The target is ribosome-binding factor A from Gemella.

Target sequence: MSELRVNRLAEQIKKEITYVLATKVKNHDLGFVTVTEVALTGDYSQAKVFYTVLGGEREKEKTKEAFKKIKGFVKSEVAKKIKIRKFPELIFQYDTTAEYALHIESLIASVSKKENNEE

Starting antibody Fv, numbered sequentially along each chain: VH: EVQLVQSGAEVKKPGESLKISCKGSGYSFTSYYIGWVRQMPGKGLEWMGDIDPSDSETYYSEKFKVQVTISADKSISTAYLQWSSLKASDTAMYYCARLASPIMPYFIYWGQGTLVTVSS VL: DIVMTQTPLSLSVTPGQPASISCRSSQSLELDPDISALHWYLQKPGQSPQLLIYEASNRYEGVPDRFSGSGSGTDFTLKISRVEAEDVGVYYCMQDLEDPLTFGQGTKVEIK

A model of the two together, with the target as the first chain:
Amino acid sequence: MSELRVNRLAEQIKKEITYVLATKVKNHDLGFVTVTEVALTGDYSQAKVFYTVLGGEREKEKTKEAFKKIKGFVKSEVAKKIKIRKFPELIFQYDTTAEYALHIESLIASVSKKENNEE
Amino acid sequence: EVQLVQSGAEVKKPGESLKISCKGSGYSFTSYYIGWVRQMPGKGLEWMGDIDPSDSETYYSEKFKVQVTISADKSISTAYLQWSSLKASDTAMYYCARLASPIMPYFIYWGQGTLVTVSS
Amino acid sequence: DIVMTQTPLSLSVTPGQPASISCRSSQSLELDPDISALHWYLQKPGQSPQLLIYEASNRYEGVPDRFSGSGSGTDFTLKISRVEAEDVGVYYCMQDLEDPLTFGQGTKVEIK
């Protein structure tokens, strides 16, 4: 099975989800969401949609609950644009990689500043 | 070993019903689509449709959509092709074949074929 | 529907000589620069079709390396570097870019 063909489909899904979230979703609790990656499961029955959202833990929780409410709509809208026979179920997951990296950089800078001040 | 074993040859008259079968073995039956391909005498290959055996969702060529019914019984790893009223023009060899996935619907393994002859 | 056109429709080859079959599609089969939704099958006399080449250029497992596929866009070629008696049969190209899946008319290869 061709990795390139799978990766192409995942990129198309990412593009279309991003468009639908930006232009067609009116749920206030969604927040400022960025889709960072889409990964298909091995049987192509599910597409894992990784995202980040601007804000703290309260915003993250609101976004998570918003996705539960809108995932059917998002799937339906994206499926209209992508030519495959059976569109996968969408599984939205918070992407901790990018936010974690930025948080660690912030902590390192903060610790470095404190250590310099104590010396 | 992956195998698709089809039911035997059929001789029918116009207007009769028919259901032919394709039994899959040597793999997880519900993990792969089963397609049906027609080959009229002395002619090439025509895709008729396919089915996802896990939930029985079917996909038809518009040419065949109202002429045949594709179904599956996953409890016995078997797919079916069915006519409610055969015509002489339905005389052909019919193959089942296993597809790779919903996104790569090319045929990997083929059944041995079922010859259907419809004559008055 | 995507129309698949094969040439020649019949080919008679001296054993050990090369053979070349062309397949043209009515529209591009490109999924991306390295992937085409074009596949080749062989149907030997009295047998079911068998997969030879998938995605234009990839030999399926167990297929001899004398078979090769090439091409992109709308023009594709199957080559047999040295035809053997067991290669006799009808060769079909097929596209899976969109429904309905469509085959070429077939190219009958014979030994003369």
């Amino acid at each position: 099975m061709s990795e390139l063909r799978v990766n192409r489909l995942a990129e198309q899904i990412k593009k279309e989800i991003t468009y639908v979230l930006a232009t067609k979703v009116k749920n206030h609790d969604l927040g400022f969401v960025t889709v960072t990656e889409v990964a298909l499961t091995g049987d192509y029955s599910q597409a894992k949609v990784f995202y980040t959202v601007l804000g703290g833990e309260r915003e993250k929780e609101k976004t998570k609950e918003a996705f539960k409410k809108i995932k059917g709509f998002v799937k339906s809208e994206v499926a209209k644009k992508i030519k495959i026979r059976k569109f996968p179920e969408l599984i939205f997951q918070y992407d901790t990689t990018a936010e974690y990296a930025l948080h660690i950089e912030s902590l390192i800078a903060s610790v470095s500043k404190k250590e310099n001040n104590e010396e | 070993e992956v195998q698709l074993v089809q039911s035997g040859a059929e001789v029918k008259k116009p207007g009769e019903s028919l259901k032919i079968s394709c039994k899959g073995s040597g793999y997880s039956f519900t993990s792969y689509y089963i397609g049906w391909v027609r080959q009229m005498p002395g002619k090439g290959l025509e895709w008729m449709g396919d089915i996802d055996p896990s939930d029985s969702e079917t996909y038809y060529s518009e040419k065949f959509k109202v002429q045949v019914t594709i179904s599956a019984d996953k409890s016995i790893s078997t797919a079916y092709l069915q006519w409610s009223s055969l015509k002489a023009s339905d005389t052909a060899m019919y193959y089942c074949a296993r597809l790779a996935s919903p996104i790569m619907p090319y045929f990997i393994y083929w059944g041995q074929g079922t010859l259907v002859t419809v004559s008055s | 529907d995507i129309v698949m056109t094969q040439t020649p429709l019949s080919l008679s080859v001296t054993p050990g000589q090369p053979a070349s079959i062309s397949c043209r599609s009515s529209q591009s089969l490109e999924l991306d620069p390295d992937i085409s939704a074009l596949h080749w099958y062989l149907q030997k006399p009295g047998q079911s079709p068998q997969l030879l080449i998938y995605e234009a250029s990839n030999r399926y497992e167990g297929v001899p390396d004398r078979f090769s596929g090439s091409g992109s866009g709308t023009d594709f070629t199957l080559k047999i570097s040295r035809v053997e008696a067991e290669d006799v049969g009808v060769y079909y190209c097929m596209q899976d870019l969109e429904d309905p899946l469509t085959f070429g008319q077939g190219t009958k290869v014979e030994i003369k």

All structures and binding outcomes here are computed, and none has been measured.

## Mutant 1: Moving a charge

Q: The starting design has no reliable pose, so its contacts are unknown. Does heavy-chain Tyr33Glu + Asp50Gln make a better, worse or equivalent binder?

A: A worse one, by prediction. CDR-H1 trades a ring for an acid while CDR-H2 loses a charge, and no trustworthy pose emerges to explain the decline.

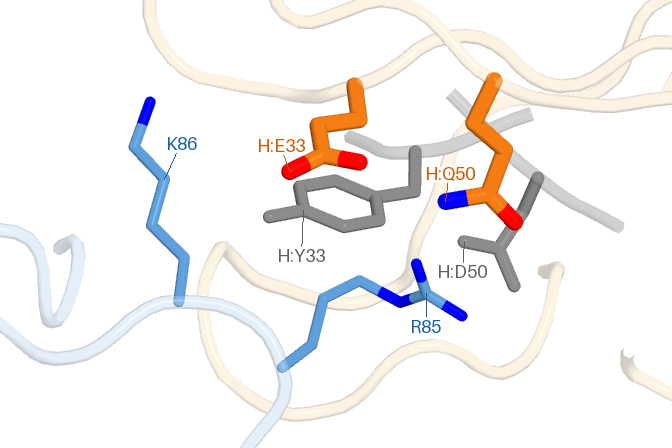
Heavy-chain Tyr33Glu + Asp50Gln, with old side chains in gray, new ones in orange, and target Arg85 and Lys86 in blue. These views use one predicted model apiece and draw its polar contacts as dashes; only those that persist from model to model count as bonds in the text.

## Mutant 2: Two swaps in CDR-H2

Q: Would heavy-chain Glu57Gln + Tyr59Ala disrupt binding?

A: Yes, predicted binding suffers. The loop loses a negative charge and an aromatic surface, but with the pose unresolved, neither loss can be blamed.

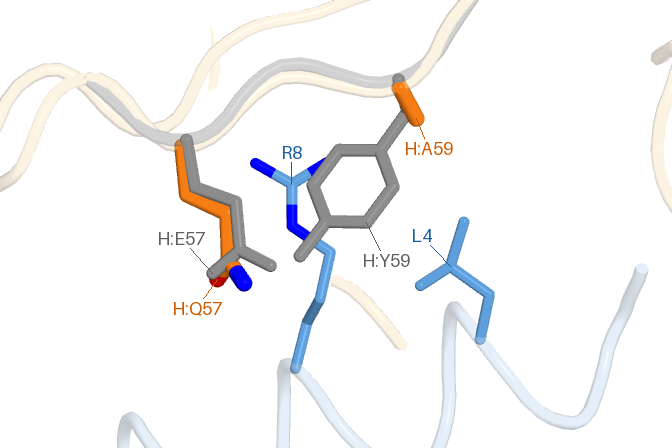
Heavy-chain Glu57Gln + Tyr59Ala near target Leu4 and Arg8, with the old binder laid onto the new pose.

## Mutant 3: Two hydrophobic positions

Q: Is the interaction likely to be reinforced by heavy-chain Met104Asp + light-chain Ile35Val?

A: No, it is predicted to weaken. Both swaps reduce hydrophobic surface, though there is no dependable structure to show whether that matters.

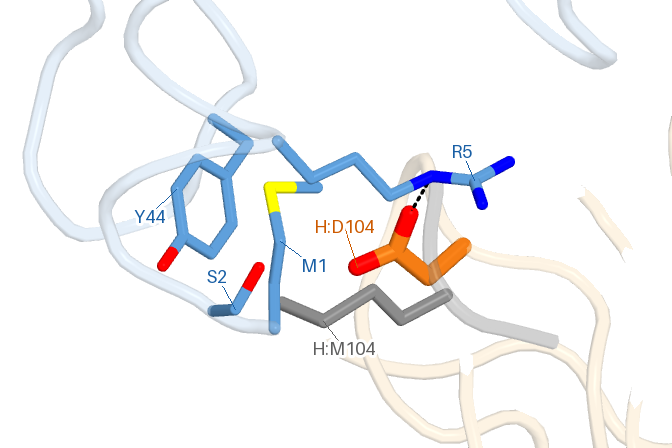
Heavy-chain Met104Asp with target Met1, Ser2, Arg5 and Tyr44.

## Mutant 4: Aspartates to serines

Q: Does light-chain Asp34Ser + Asp96Ser hurt or help?

A: It hurts modelled binding. Serine stays polar but cannot form salt bridges. The pose is too uncertain to say whether any are lost.

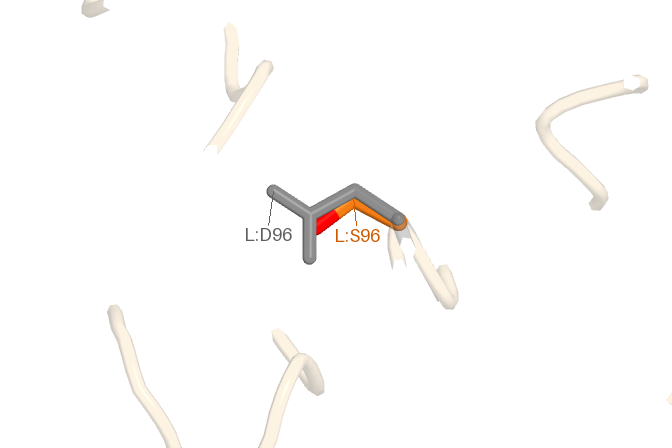
Light-chain Asp96Ser, with the old binder laid onto the new pose and no target residue close enough to draw.

## Mutant 5: Adding rings

Q: What happens when the binder carries heavy-chain Ser54Tyr + light-chain Ile35Phe?

A: Binding is expected to deteriorate. Aromatic rings offer more packing surface and need more room, and these bring no convincing pose.

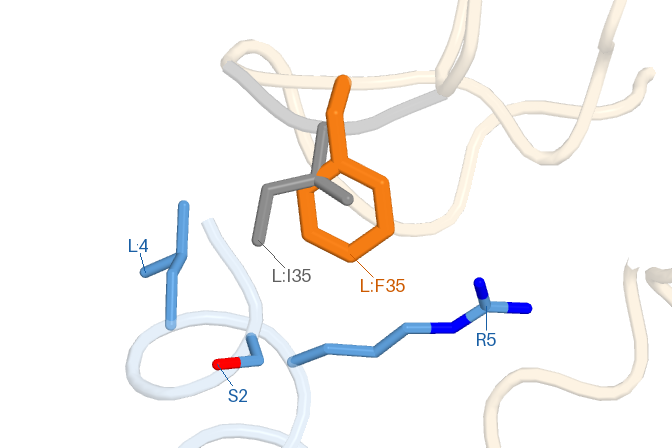
Light-chain Ile35Phe with target Ser2, Leu4 and Arg5.

## Mutant 6: Leucine and tryptophan

Q: Compared with the running best, still the starting design, does heavy-chain Ile103Leu + light-chain Glu98Trp improve binding?

A: No, computed binding declines. One swap moves a side-chain branch and the other replaces an acid with a bulky ring. No reliable contacts explain the result.

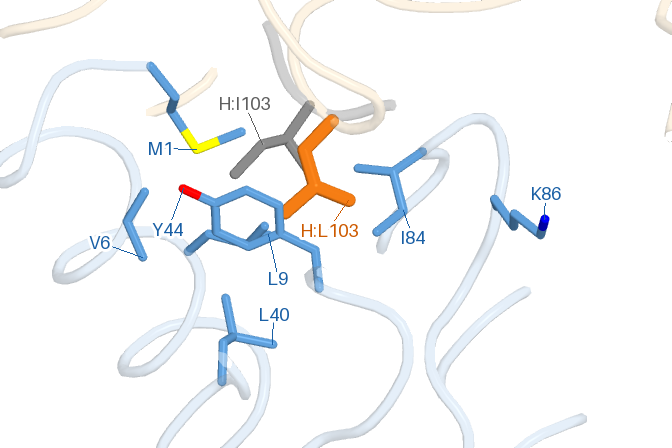
Heavy-chain Ile103Leu among target residues including Met1, Leu9, Tyr44 and Ile84.

## Mutant 7: Leucine and glycine

Q: Is heavy-chain Ile103Leu + light-chain Asp99Gly a better, worse or equivalent binder?

A: A worse one, as modelled, again without a settled pose. Sharing Ile103Leu with the previous mutant casts suspicion on that swap, but each partner swap could be responsible.

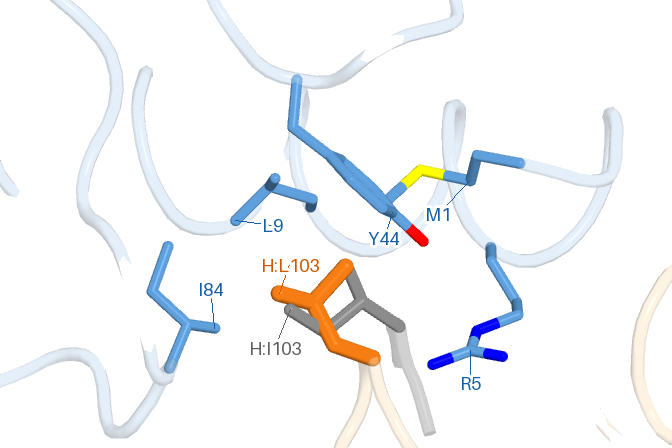
Heavy-chain Ile103Leu near target Met1, Leu9, Tyr44 and Ile84, with the old binder laid onto the new pose.

## Mutant 8: Replacing two acids

Q: Would heavy-chain Asp50Arg + light-chain Glu55His disrupt binding?

A: Yes, binding is predicted to weaken. A more positive binder may suit this lysine- and arginine-rich target poorly, although no firm pose backs that inference.

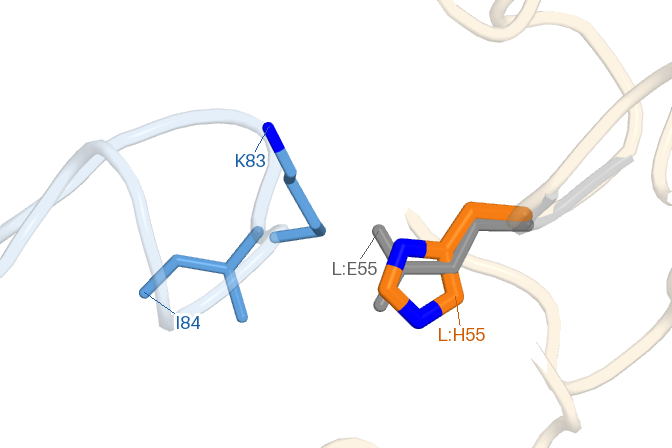
Light-chain Glu55His near target Lys83 and Ile84, with the old binder laid onto the new pose.

## Mutant 9: Arginine and threonine

Q: Is heavy-chain Tyr59Arg + light-chain His39Thr likely to reinforce the interaction?

A: No, it is expected to undermine it, and the uncertain pose leaves the cause open. The starting design remains the running best.

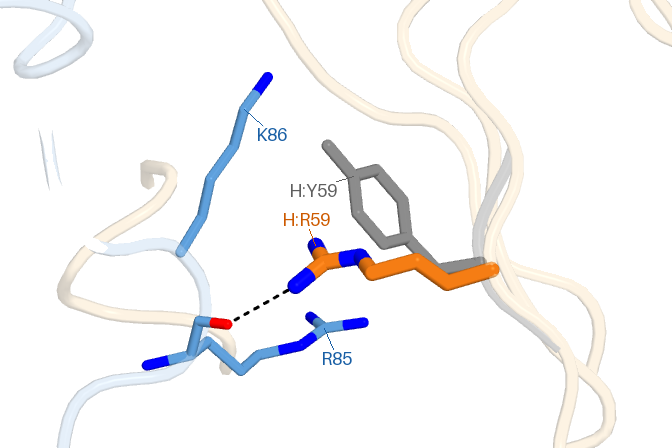
Heavy-chain Tyr59Arg near target Arg85 and Lys86, with the old binder laid onto the new pose.

## Mutant 10: Neighbors in CDR-H3

Q: Does heavy-chain Ser101Asp + Pro102Arg hurt or help?

A: It helps predicted binding, and both swaps enter the running best. A credible pose now appears. Heavy-chain Asp101 hydrogen-bonds to the backbone of target Met1 and rests against target Tyr44. Heavy-chain Arg102 lies against target Asp43 and Ser45, though close to the like charge of target Lys86.

The aspartate may anchor the target's N-terminus, while removing proline may let the loop change shape. Neither swap can take the credit alone.

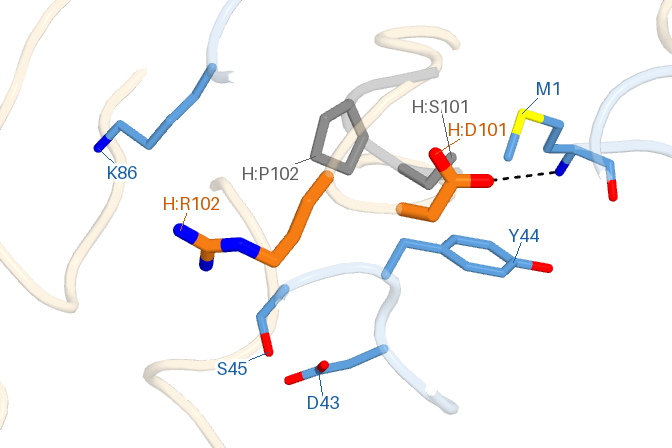
Heavy-chain Ser101Asp + Pro102Arg with target Met1, Asp43, Tyr44, Ser45 and Lys86.

## Mutant 11: Tyrosines in CDR-H3

Q: Heavy-chain Arg102 contacts target Asp43 and Ser45, and heavy-chain Met104 contacts target Met1. What happens with heavy-chain Arg102Tyr + Met104Tyr?

A: Predicted binding deteriorates sharply, so neither swap is kept. The pose becomes unreliable again, perhaps because two stiff rings cannot fit where flexible side chains do.

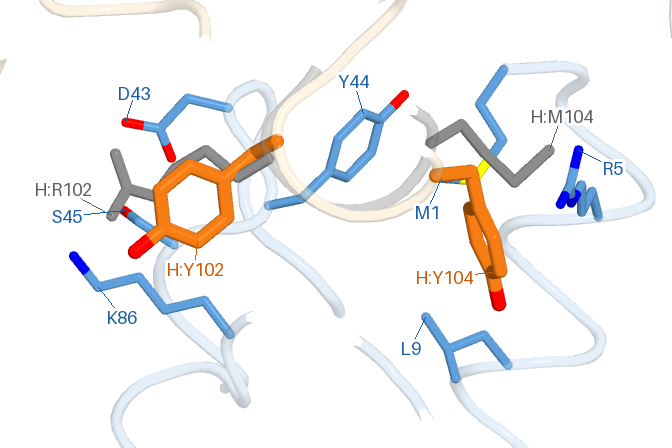
Heavy-chain Arg102Tyr + Met104Tyr with target residues including Met1, Asp43, Tyr44 and Ser45.

## Mutant 12: One shorter, one longer

Q: Heavy-chain Met104 sits against target Met1, while light-chain Asp96 has no consistent partner. Does heavy-chain Met104Ser + light-chain Asp96Glu improve on the running best?

A: Yes, modelled binding improves, and both swaps carry forward. Heavy-chain Ser104 only grazes target Met1 and Arg5, but light-chain Glu96 forms a salt bridge with that arginine. Light-chain Glu55 gains packing against target Met1 and Arg5, and light-chain Asp32 shifts its salt bridge from target Arg5 to Arg8.

Glutamate's extra carbon plausibly brings the charge within reach, and the small serine may make room. Their contributions cannot be separated.

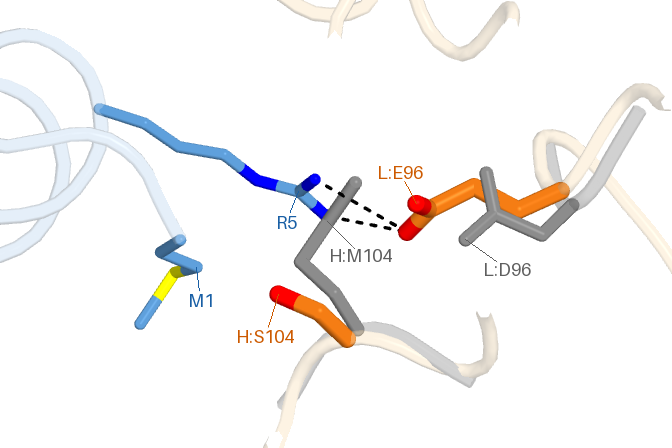
Heavy-chain Met104Ser + light-chain Asp96Glu with target Met1 and Arg5.

## Mutant 13: Valine and glycine

Q: Heavy-chain Tyr32 just brushes target Asp43. Light-chain Glu55 lies against target Met1, Ser2 and Arg5, hydrogen-bonding to the serine's backbone and side chain and forming a salt bridge with the arginine. Is heavy-chain Tyr32Val + light-chain Glu55Gly better, worse or equivalent?

A: Worse, by prediction, and the running best stands. Neither new residue keeps a steady target contact. Heavy-chain Asp101 and Tyr106 also lose their hydrogen bonds to the backbone of target Met1, and heavy-chain Ile103 loses its packing against target Ile84. Removing the well-connected glutamate is the likelier cause, though the valine may contribute.

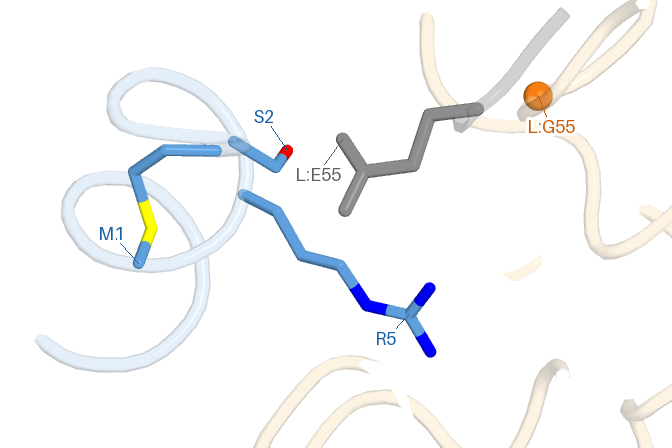
Light-chain Glu55Gly with target Met1, Ser2 and Arg5.

## Mutant 14: Glutamine and leucine

Q: Heavy-chain Tyr59 leans on target Arg85, and heavy-chain Arg102 contacts target Ser45 near Lys86. Would heavy-chain Tyr59Gln + Arg102Leu disrupt binding?

A: No, predicted binding looks about the same, and the running best is unchanged. Heavy-chain Leu102 keeps the contact with target Ser45, while heavy-chain Gln59 hardly reaches target Arg85. Packing also disappears between light-chain Leu31 and target Arg5, and between light-chain Glu55 and target Met1. Relief of the repulsion near target Lys86 may offset these losses.

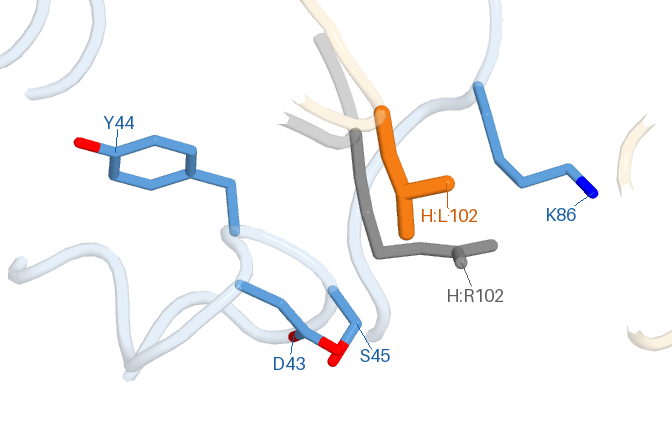
Heavy-chain Arg102Leu with target Asp43, Tyr44, Ser45 and Lys86.

## Mutant 15: Both CDR1 loops

Q: Heavy-chain Ser31 skims target Asp43, and the backbone of light-chain Pro33 hydrogen-bonds to target Arg8. Is heavy-chain Ser31Lys + light-chain Pro33Tyr likely to reinforce the interaction?

A: Yes, it is predicted to, and this becomes the running best. Heavy-chain Lys31 forms a salt bridge with target Asp43, and light-chain Tyr33 lies along the target helix at Arg8, Leu9 and Gln12. Heavy-chain Asp52 also gains packing against target Lys86.

In exchange, heavy-chain Arg102 loses its packing with target Ser45, light-chain Leu31 its packing with target Arg5, and light-chain Asp32 its salt bridge to target Arg8. The new charge pair and broader helix coverage together seem to outweigh those costs.

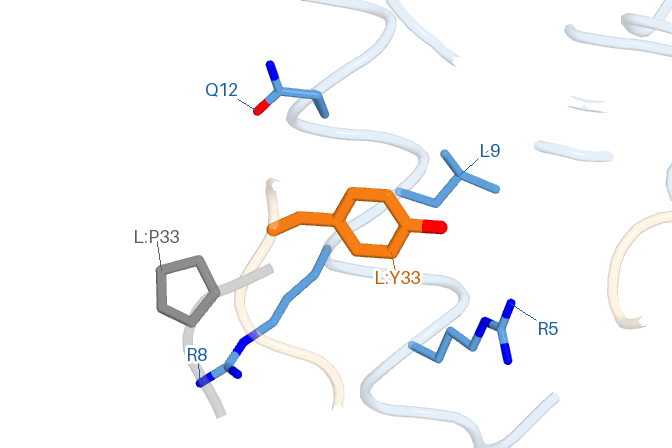
Light-chain Pro33Tyr near target Arg5, Arg8, Leu9 and Gln12, with the old binder laid onto the new pose.

## Mutant 16: Charges to amides

Q: Heavy-chain Lys31 and Asp50 form salt bridges with target Asp43 and Arg85, respectively. Does heavy-chain Lys31Asn + Asp50Gln hurt or help?

A: It hurts computed binding badly, and neither swap is kept. No dependable pose remains. Neutral amides cannot form salt bridges, which suggests that at least one of these pairs helps hold the complex in place.

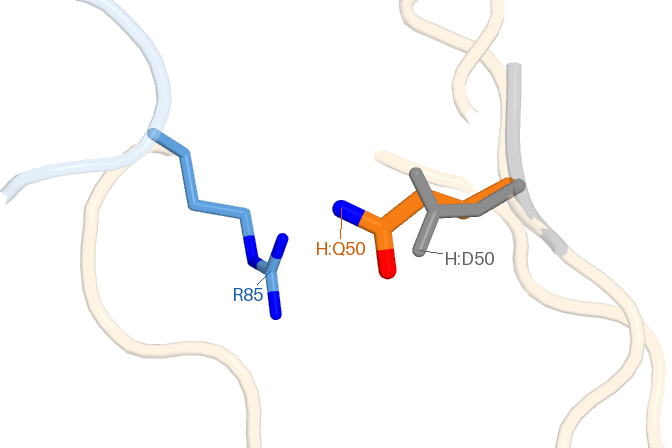
Heavy-chain Asp50Gln with target Arg85.

## What the predictions favor

The overall best is mutant 15, which carries heavy-chain Ser31Lys + Ser101Asp + Pro102Arg + Met104Ser and light-chain Pro33Tyr + Asp96Glu. Its predicted binding is far better than the starting design's, with moderate confidence in the interface.

Final sequences: VH: EVQLVQSGAEVKKPGESLKISCKGSGYSFTKYYIGWVRQMPGKGLEWMGDIDPSDSETYYSEKFKVQVTISADKSISTAYLQWSSLKASDTAMYYCARLADRISPYFIYWGQGTLVTVSS VL: DIVMTQTPLSLSVTPGQPASISCRSSQSLELDYDISALHWYLQKPGQSPQLLIYEASNRYEGVPDRFSGSGSGTDFTLKISRVEAEDVGVYYCMQELEDPLTFGQGTKVEIK

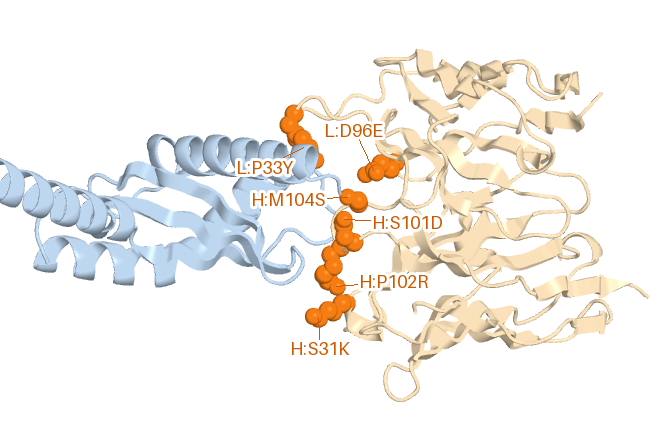
The final complex, with the target in pale blue, the binder in pale orange and side chains that differ from the start as orange spheres.

Above all, the predictions favor acids facing the target's basic residues. Heavy-chain Asp50 and light-chain Asp99 pair with target Arg85, while heavy-chain Asp52, Asp55 and Glu57 pair with target Lys86. Light-chain Glu55 and Glu96 engage target Arg5, where glutamate's reach appears useful. Heavy-chain Asp101 holds the backbone of target Met1. Opposite target Asp43 the charges reverse, and heavy-chain Lys31 supplies the positive partner.

Hydrophobic and aromatic side chains provide much of the packing. Heavy-chain Ile103 nestles against target Met1, Leu9, Tyr44 and Ile84, light-chain Tyr33 and Ile35 cover the target's N-terminal helix, and heavy-chain Tyr59 rests on target Arg85. In the heavy chain, position 102 seems to accept arginine or leucine, and position 104 a small, neutral serine.

Because every swap comes paired with another, lessons about single positions remain inferences. With that limit, the predictions argue against neutralizing the salt-bridging residues, stripping the side chain from light-chain Glu55, or putting bulky rings at heavy-chain positions 102 and 104 together.